A minibinder against a DinB-like domain-containing protein

The starting design is a 65-residue minibinder that sits across helices and neighbouring loops of a DinB-like domain-containing protein from Actinomycetes. The structures described here are computed, as are the outcomes judged from their interfaces; nothing is measured.

Target sequence: MAIVPDTKNWTWVLEKECPECGFDSSATAAREVPRLVRENAAAWPAVLERDDVRQRPDASTWSALEYAAHVRDVFRVFDGRLALMLEQDEPEFANWDQDATAIEDRYGEQDPAVVSRELTEAAETMARALEAVPDGAWQRRGLRSDGSAFTVETLAQYFIHDPVHHLHDVRG

Starting binder sequence: QVSYYALTFAEKGAFLREMAQRPELAEQAGRYLRQYARWFSEAPFERFLRKYGLEEDWEEFKRRQ

Predicted starting complex, target first:
Amino acid sequence: MAIVPDTKNWTWVLEKECPECGFDSSATAAREVPRLVRENAAAWPAVLERDDVRQRPDASTWSALEYAAHVRDVFRVFDGRLALMLEQDEPEFANWDQDATAIEDRYGEQDPAVVSRELTEAAETMARALEAVPDGAWQRRGLRSDGSAFTVETLAQYFIHDPVHHLHDVRG
Amino acid sequence: QVSYYALTFAEKGAFLREMAQRPELAEQAGRYLRQYARWFSEAPFERFLRKYGLEEDWEEFKRRQ
């Protein structure tokens, strides 16, 4: 998922430890990802109860509320991508513009309590969807419109970095 | 009375079809369909619409925009 300026393709996280948050996607078994999803999701309600939840640290950095709304939507987007890969043969999914989504959906104006419930629900849905992947389906493929190729296995390993990274960003 | 986002993907497809047939829920169904239109490339989205019988509903939603 490329949300960083166009010079980066985040698929490199599948090959080495993230230098910022320390998460190592390649060392993470795909079957462990549901546990990591649930552990990550459990940390966000406390983040969303902070007095400064709506405050951006500076003009170029999201607030804790905006990061949480983004993580909720990561869980929702990847649930859809997973389902597509399980139902269709080598489907293509769009490259998601997370900055545009944050503006269009007005993340900073959302209710922290609502975001907390929605994030918890989206995480559990994604975790259950991953647990339901049939043993023979882990190598099914999908394509992102930028040319990146994934299997269900590498999609799971790739996706979980984003929520982990952003929890690190908010010092959760 | 399960939240839409808590449904499995197949359940979501069936539920969207039911929502689209109710005038009070059709706008919300259109908003959910728009998410998939943004998340999937055109061909996979069209296959999703066909599988769940949503092609006519999607055309109607587009006309209202």

In the binder's opening loop, Ser3 and Ala6 meet target Glu121, while Tyr5 reaches Arg76 and Thr125. Its first helix sets Phe9 against target Ala83 and Glu87 and pairs Lys12 with Asp79. Further along, binder Arg38 pairs with target Glu104, Trp39 lies on Arg76 and Val77, Phe40 covers Gly80 and Leu84, and Ser41 hydrogen-bonds to Glu92. The third helix meets the target around Glu87 and Gln88.

Trial 1. Y5Q, in the binder's opening loop, is predicted to impair binding. Tyr5 rests against target Arg76 and forms a backbone hydrogen bond with Thr125. Glutamine keeps the Arg76 contact but loses that bond, and its flexible amide may make a poorer partner for arginine than a flat aromatic ring.

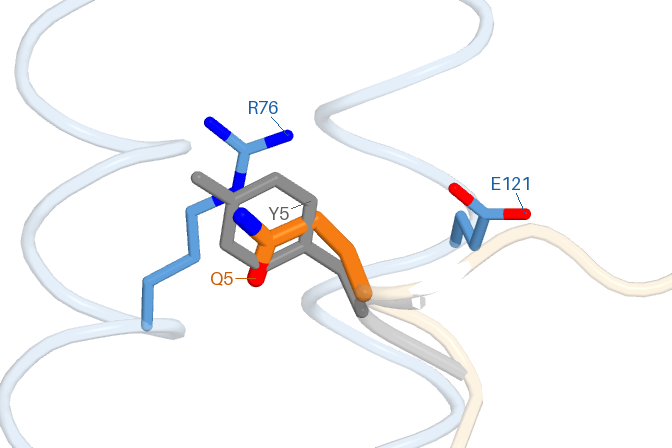
Y5Q, with the old side chain in gray, the new one in orange, and target Arg76 and Glu121 in blue. Each close-up shows one of several predicted models, with close polar atoms joined by dashes; the text follows the consensus of the predictions, so the two can differ.

Trial 2. Y5D is predicted to improve binding, and it gives the best design so far. Aspartate keeps the backbone bond to target Thr125, turns the Arg76 contact into a salt bridge, and fits against Glu121 and Ala122. Binder Phe9 also gains contact with target Gly80. These gains apparently outweigh the repulsion expected from nearby target Glu118 and Glu121.

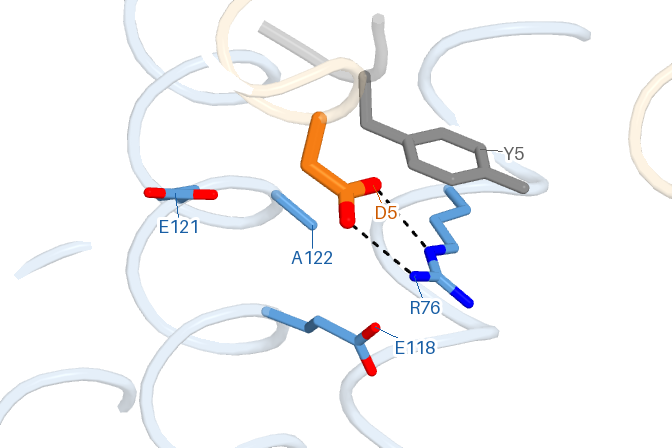
Y5D with target Arg76, Glu118, Glu121 and Ala122.

Trial 3. With Asp5 carried forward, F40N is predicted to impair binding severely. Phe40, in the loop after the binder's second helix, lies over target Gly80 and Leu84. With asparagine there, the binder cannot be placed reliably. Glycine leaves room for a ring to approach the target helix, and a small polar group probably cannot fill that space.

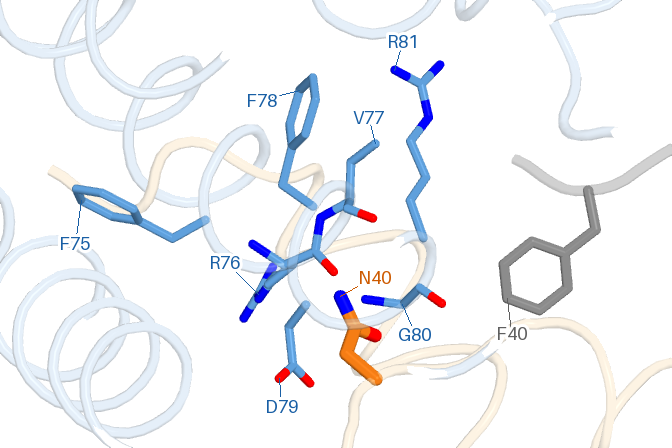
F40N laid onto the earlier design's pose, beside target residues Phe75 through Arg81.

Trial 4. The replacement F9R is predicted to impair binding greatly. From the first helix, Phe9 covers target Gly80, Ala83 and Glu87, whereas the arginine variant has no dependable bound arrangement. Although arginine could in principle pair with Glu87, the glycine and alanine surface seems to need a nonpolar partner.

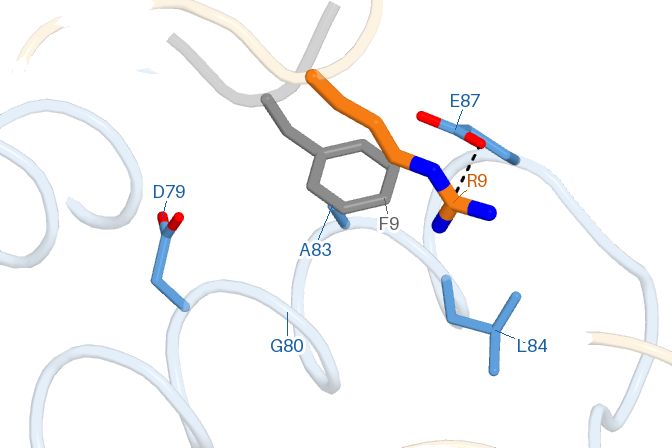
F9R with target Asp79, Gly80, Ala83, Leu84 and Glu87.

Trial 5. In the second helix, W39L is predicted to impair binding sharply. Leucine preserves tryptophan's contact with target Val77 and its backbone hydrogen bond to Ala94, but no longer reaches Arg76. This suggests that laying the broad indole ring against that arginine is an important part of the interface.

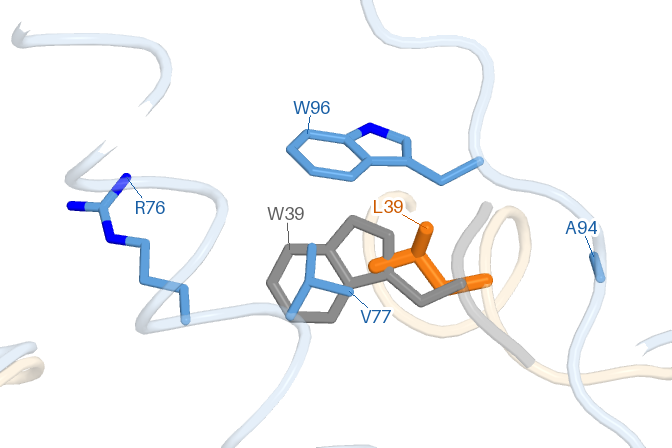
W39L beside target Arg76, Val77, Ala94 and Trp96.

Trial 6. D5P is predicted to impair binding by a wide margin. Asp5 holds target Arg76 through its charge and Thr125 through a backbone hydrogen bond, while the proline variant's position on the target is uncertain. Proline removes the charge and restricts the loop's backbone, and either could contribute.

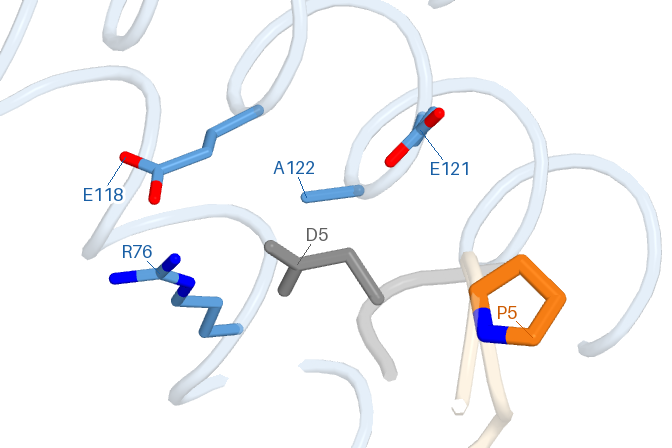
D5P overlaid on the earlier design's pose, with target Arg76, Glu118, Glu121 and Ala122.

Trial 7. L7N, also in the opening loop, is predicted to impair binding heavily. Leu7 only grazes target Thr125, whereas asparagine settles against Arg128 and Ala129. Binder Asp5 trades its salt bridge with target Arg76 for one with Arg128, and binder Ser3 loses its hydrogen bond to Glu121. The loop appears to shift, and new contacts from binder Phe9 and Lys12 evidently do not compensate.

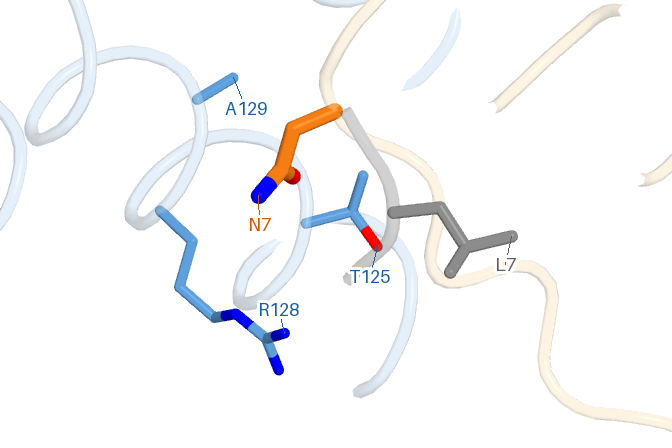
L7N with target Thr125, Arg128 and Ala129, the old binder laid onto the new pose.

Trial 8. At the same position, L7H is predicted to impair binding strongly. Histidine, like leucine, just brushes target Thr125. Binder Phe9 loses contact with target Gly80, and binder Asp5 is no longer close to Glu118. These small differences do not explain so large an effect.

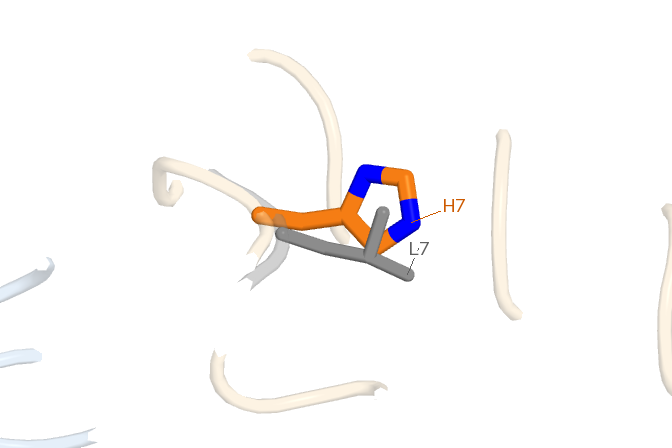
L7H, with no target residue close enough to be drawn.

Trial 9. Reversing a charge with D5K is predicted to impair binding severely. Lysine forms a salt bridge with target Glu118 in place of aspartate's with Arg76. Binder Ala6 and Thr8 gain contacts around target Arg128, but the binder loses Lys12's salt bridge to Asp79, Phe9's contact with Glu87 and a hydrogen bond from Ser41 to Glu92. A sensible local pairing seems to come at the expense of the wider interface.

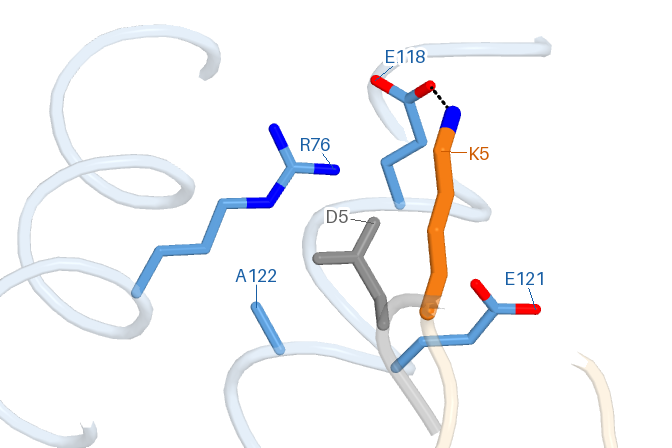
D5K among target Arg76, Glu118, Glu121 and Ala122.

Trial 10. K12E, in the first helix, is predicted to impair binding greatly. Lys12 forms a salt bridge with target Asp79, and with glutamate no trustworthy placement emerges. The likely cause is that an attractive pair becomes two facing negative charges.

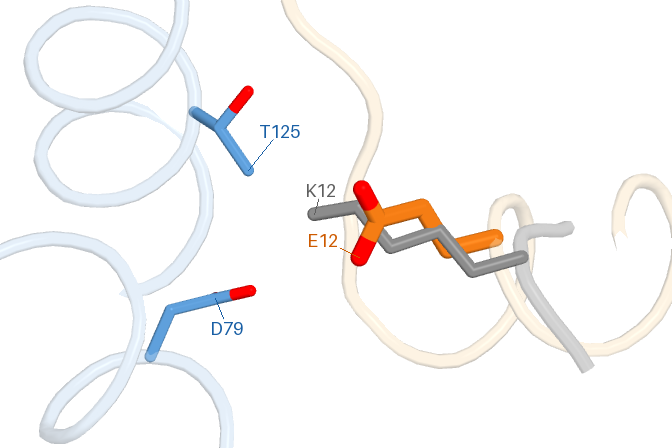
K12E with target Asp79 and Thr125.

Trial 11. In the third helix, P44K is predicted to impair binding drastically. Pro44 nestles against target loop residues Pro91 and Glu92 and has a backbone hydrogen bond with Gln88. How the lysine variant sits is unresolved. A compact, rigid ring may fit this loop in a way that a long charged chain cannot.

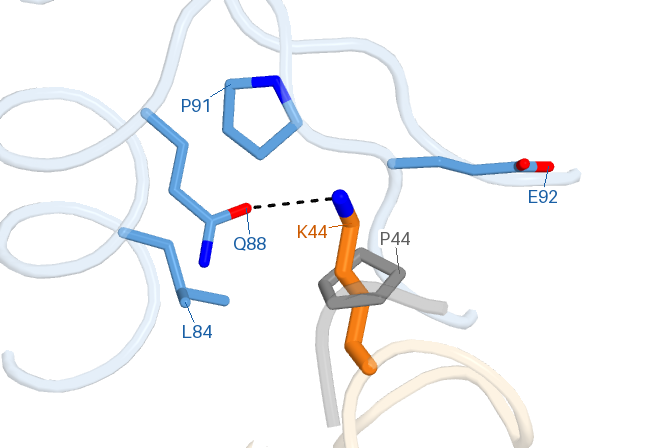
P44K beside target Leu84, Gln88, Pro91 and Glu92.

Trial 12. The replacement D5I is predicted to impair binding sharply. Isoleucine cannot reproduce aspartate's salt bridge with target Arg76, and the modelled complex is too uncertain to assign contacts. A branched hydrocarbon is probably ill suited to this highly charged patch.

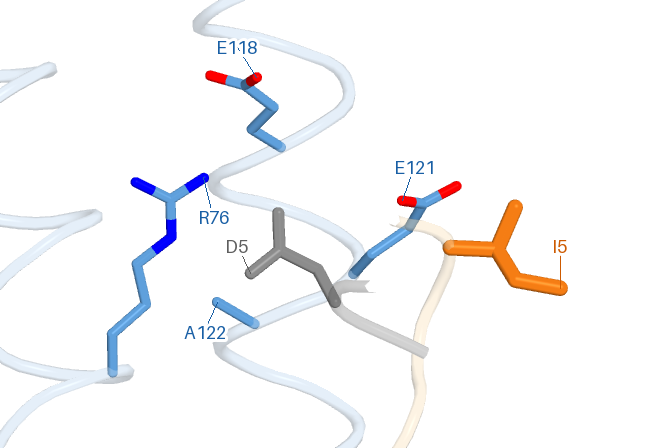
D5I laid onto the earlier design's pose, near target Arg76, Glu118, Glu121 and Ala122.

Trial 13. Q35H is predicted to leave binding about the same, so Gln35 stays. This second-helix glutamine only skims target Arg76, and histidine makes a similarly faint contact with Asp105. Neither side chain appears to contribute much.

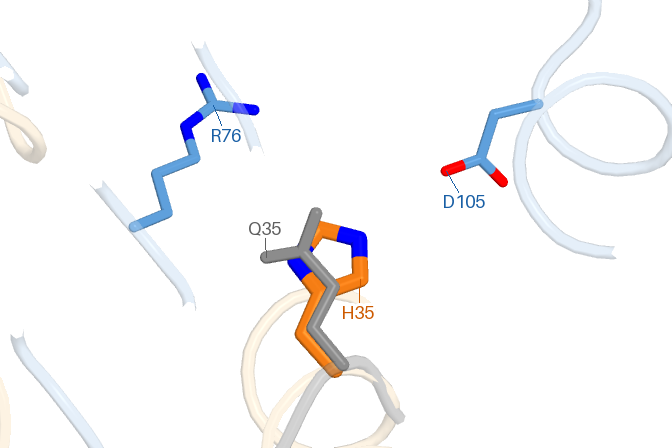
Q35H with target Arg76 and Asp105.

Trial 14. R38L, in the second helix, is predicted to improve binding, and it joins Asp5 in the best design so far. Arg38 forms salt bridges with target Glu104 and Asp105, whereas leucine only brushes Ala94. The contacts alone do not explain the gain. Exposed salt bridges can be worth little in water, and leucine may support the helix beside binder Trp39.

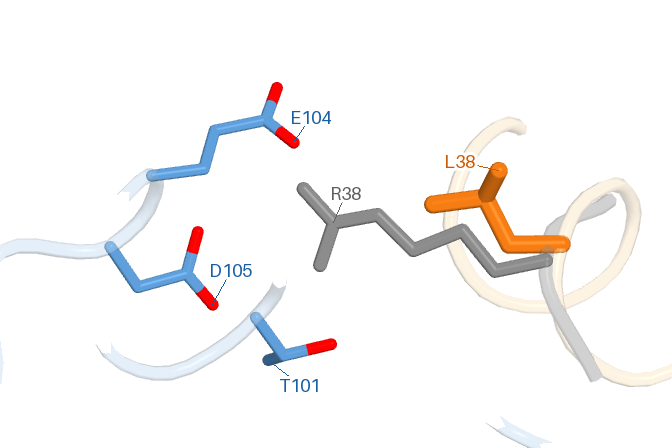
R38L near target Thr101, Glu104 and Asp105.

Trial 15. With Leu38 in place, R34L is predicted to impair binding. Binder Arg34, a helical turn earlier, forms a salt bridge with target Glu104, and leucine makes no lasting contact with the target. With Arg38 gone, the remaining partner for this acidic patch may matter more.

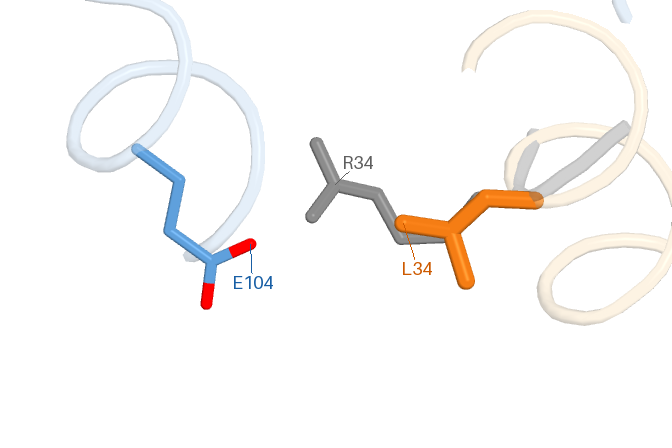
R34L with target Glu104.

Trial 16. Predicted binding is essentially unchanged by F48L, which is not kept. In the third helix, Phe48 scarcely reaches target Gln88, while leucine rests against Leu84. Binder Phe9 and Tyr52 both lose their contacts with target Glu87, so the gain and losses may cancel.

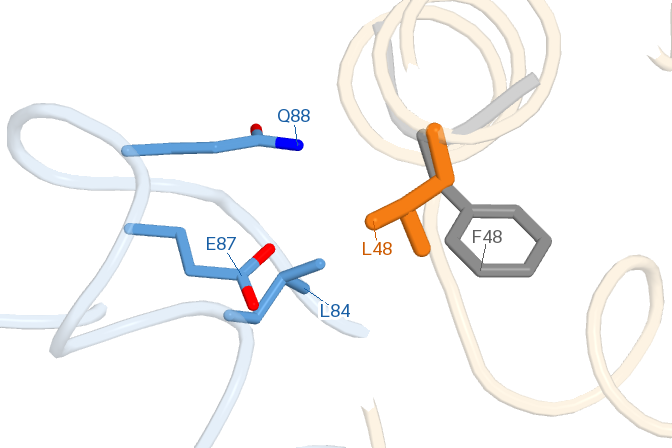
F48L beside target Leu84, Glu87 and Gln88.

Trial 17. F40L is predicted to impair binding strongly. Leucine keeps the contact with target Leu84 and adds Phe93, but gives up Gly80. Despite some gains elsewhere, binder Trp39 also comes away from target Arg76, and binder Pro44 from Leu84. Hydrophobicity alone seems insufficient here, and the flat shape of the ring probably matters.

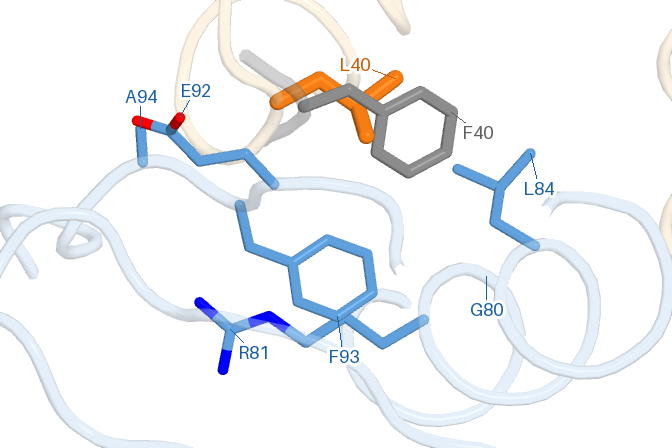
F40L with target Gly80, Arg81, Leu84, Glu92, Phe93 and Ala94.

Trial 18. K51R makes little difference to predicted binding, and Lys51 is retained. From the third helix, either side chain lies against target Glu87 and forms a salt bridge with it, suggesting that both suit the site. Binder Arg34 loses its salt bridge with target Glu104 at no evident cost, so that bridge may not fully explain trial 15.

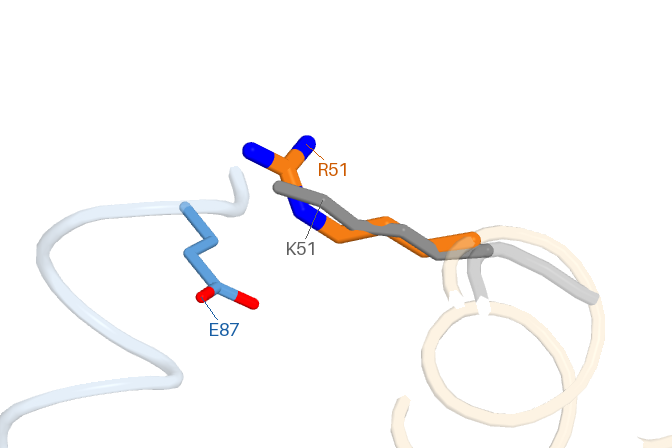
K51R with target Glu87.

Trial 19. Adding a hydroxyl through F40Y is predicted to impair binding greatly. Tyrosine covers target Gly80 and Leu84 as phenylalanine does, and the only contact lost is binder Tyr52's hydrogen bond to target Glu87. That bond also disappears in trial 16 with no net penalty, so the contacts leave the result unexplained. One possibility is that the site accommodates a polar hydroxyl poorly.

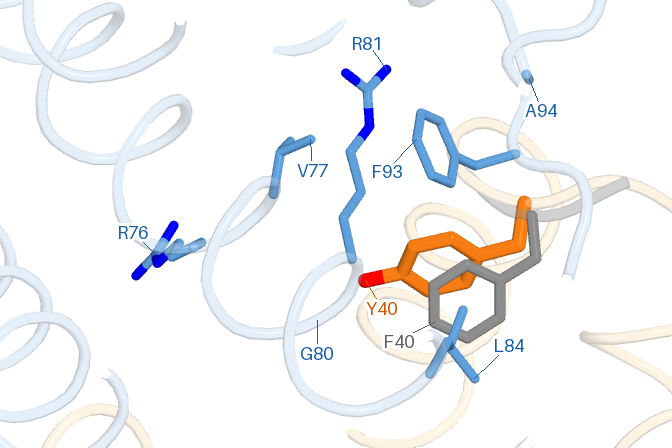
F40Y among target Arg76, Val77, Gly80, Arg81, Leu84, Phe93 and Ala94.

The best design overall comes from trial 14 and carries Y5D and R38L. Together these replacements are predicted to improve binding greatly over the starting design, and the interface is modelled with confidence.

Final binder sequence: QVSYDALTFAEKGAFLREMAQRPELAEQAGRYLRQYALWFSEAPFERFLRKYGLEEDWEEFKRRQ

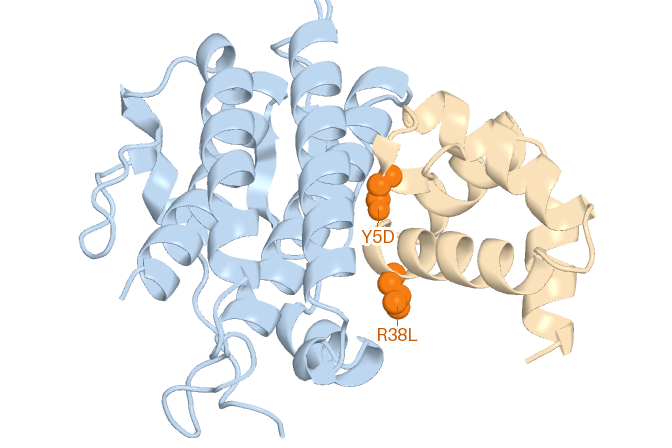
The whole final complex, with the target pale blue, the binder pale orange, and the changed side chains Asp5 and Leu38 as orange spheres.

The predictions favor an aromatic core on the target helix running from Arg76 to Glu87. It consists of phenylalanines at binder positions 9 and 40, covering target Gly80, Ala83 and Leu84, and tryptophan at 39, against Arg76 and Val77. Around it they favor complementary charges: binder Asp5 for target Arg76, Lys12 for Asp79 and, less clearly, Arg34 for Glu104, with lysine or arginine at 51 serving equally for Glu87. Binder Ser41 and the compact Pro44 hold the target loop around Glu92, and leucine is preferred to arginine at 38.

The predictions argue against asparagine, leucine or even tyrosine at binder position 40, leucine at 39, a long positive side chain at 9 or 44, polar replacements for Leu7, and removing the charge at 5 or reversing it at 5 or 12. Positions 35 and 48 tolerate the replacements tried. A new contact does little for predicted binding if the rest of the interface gives way to make it.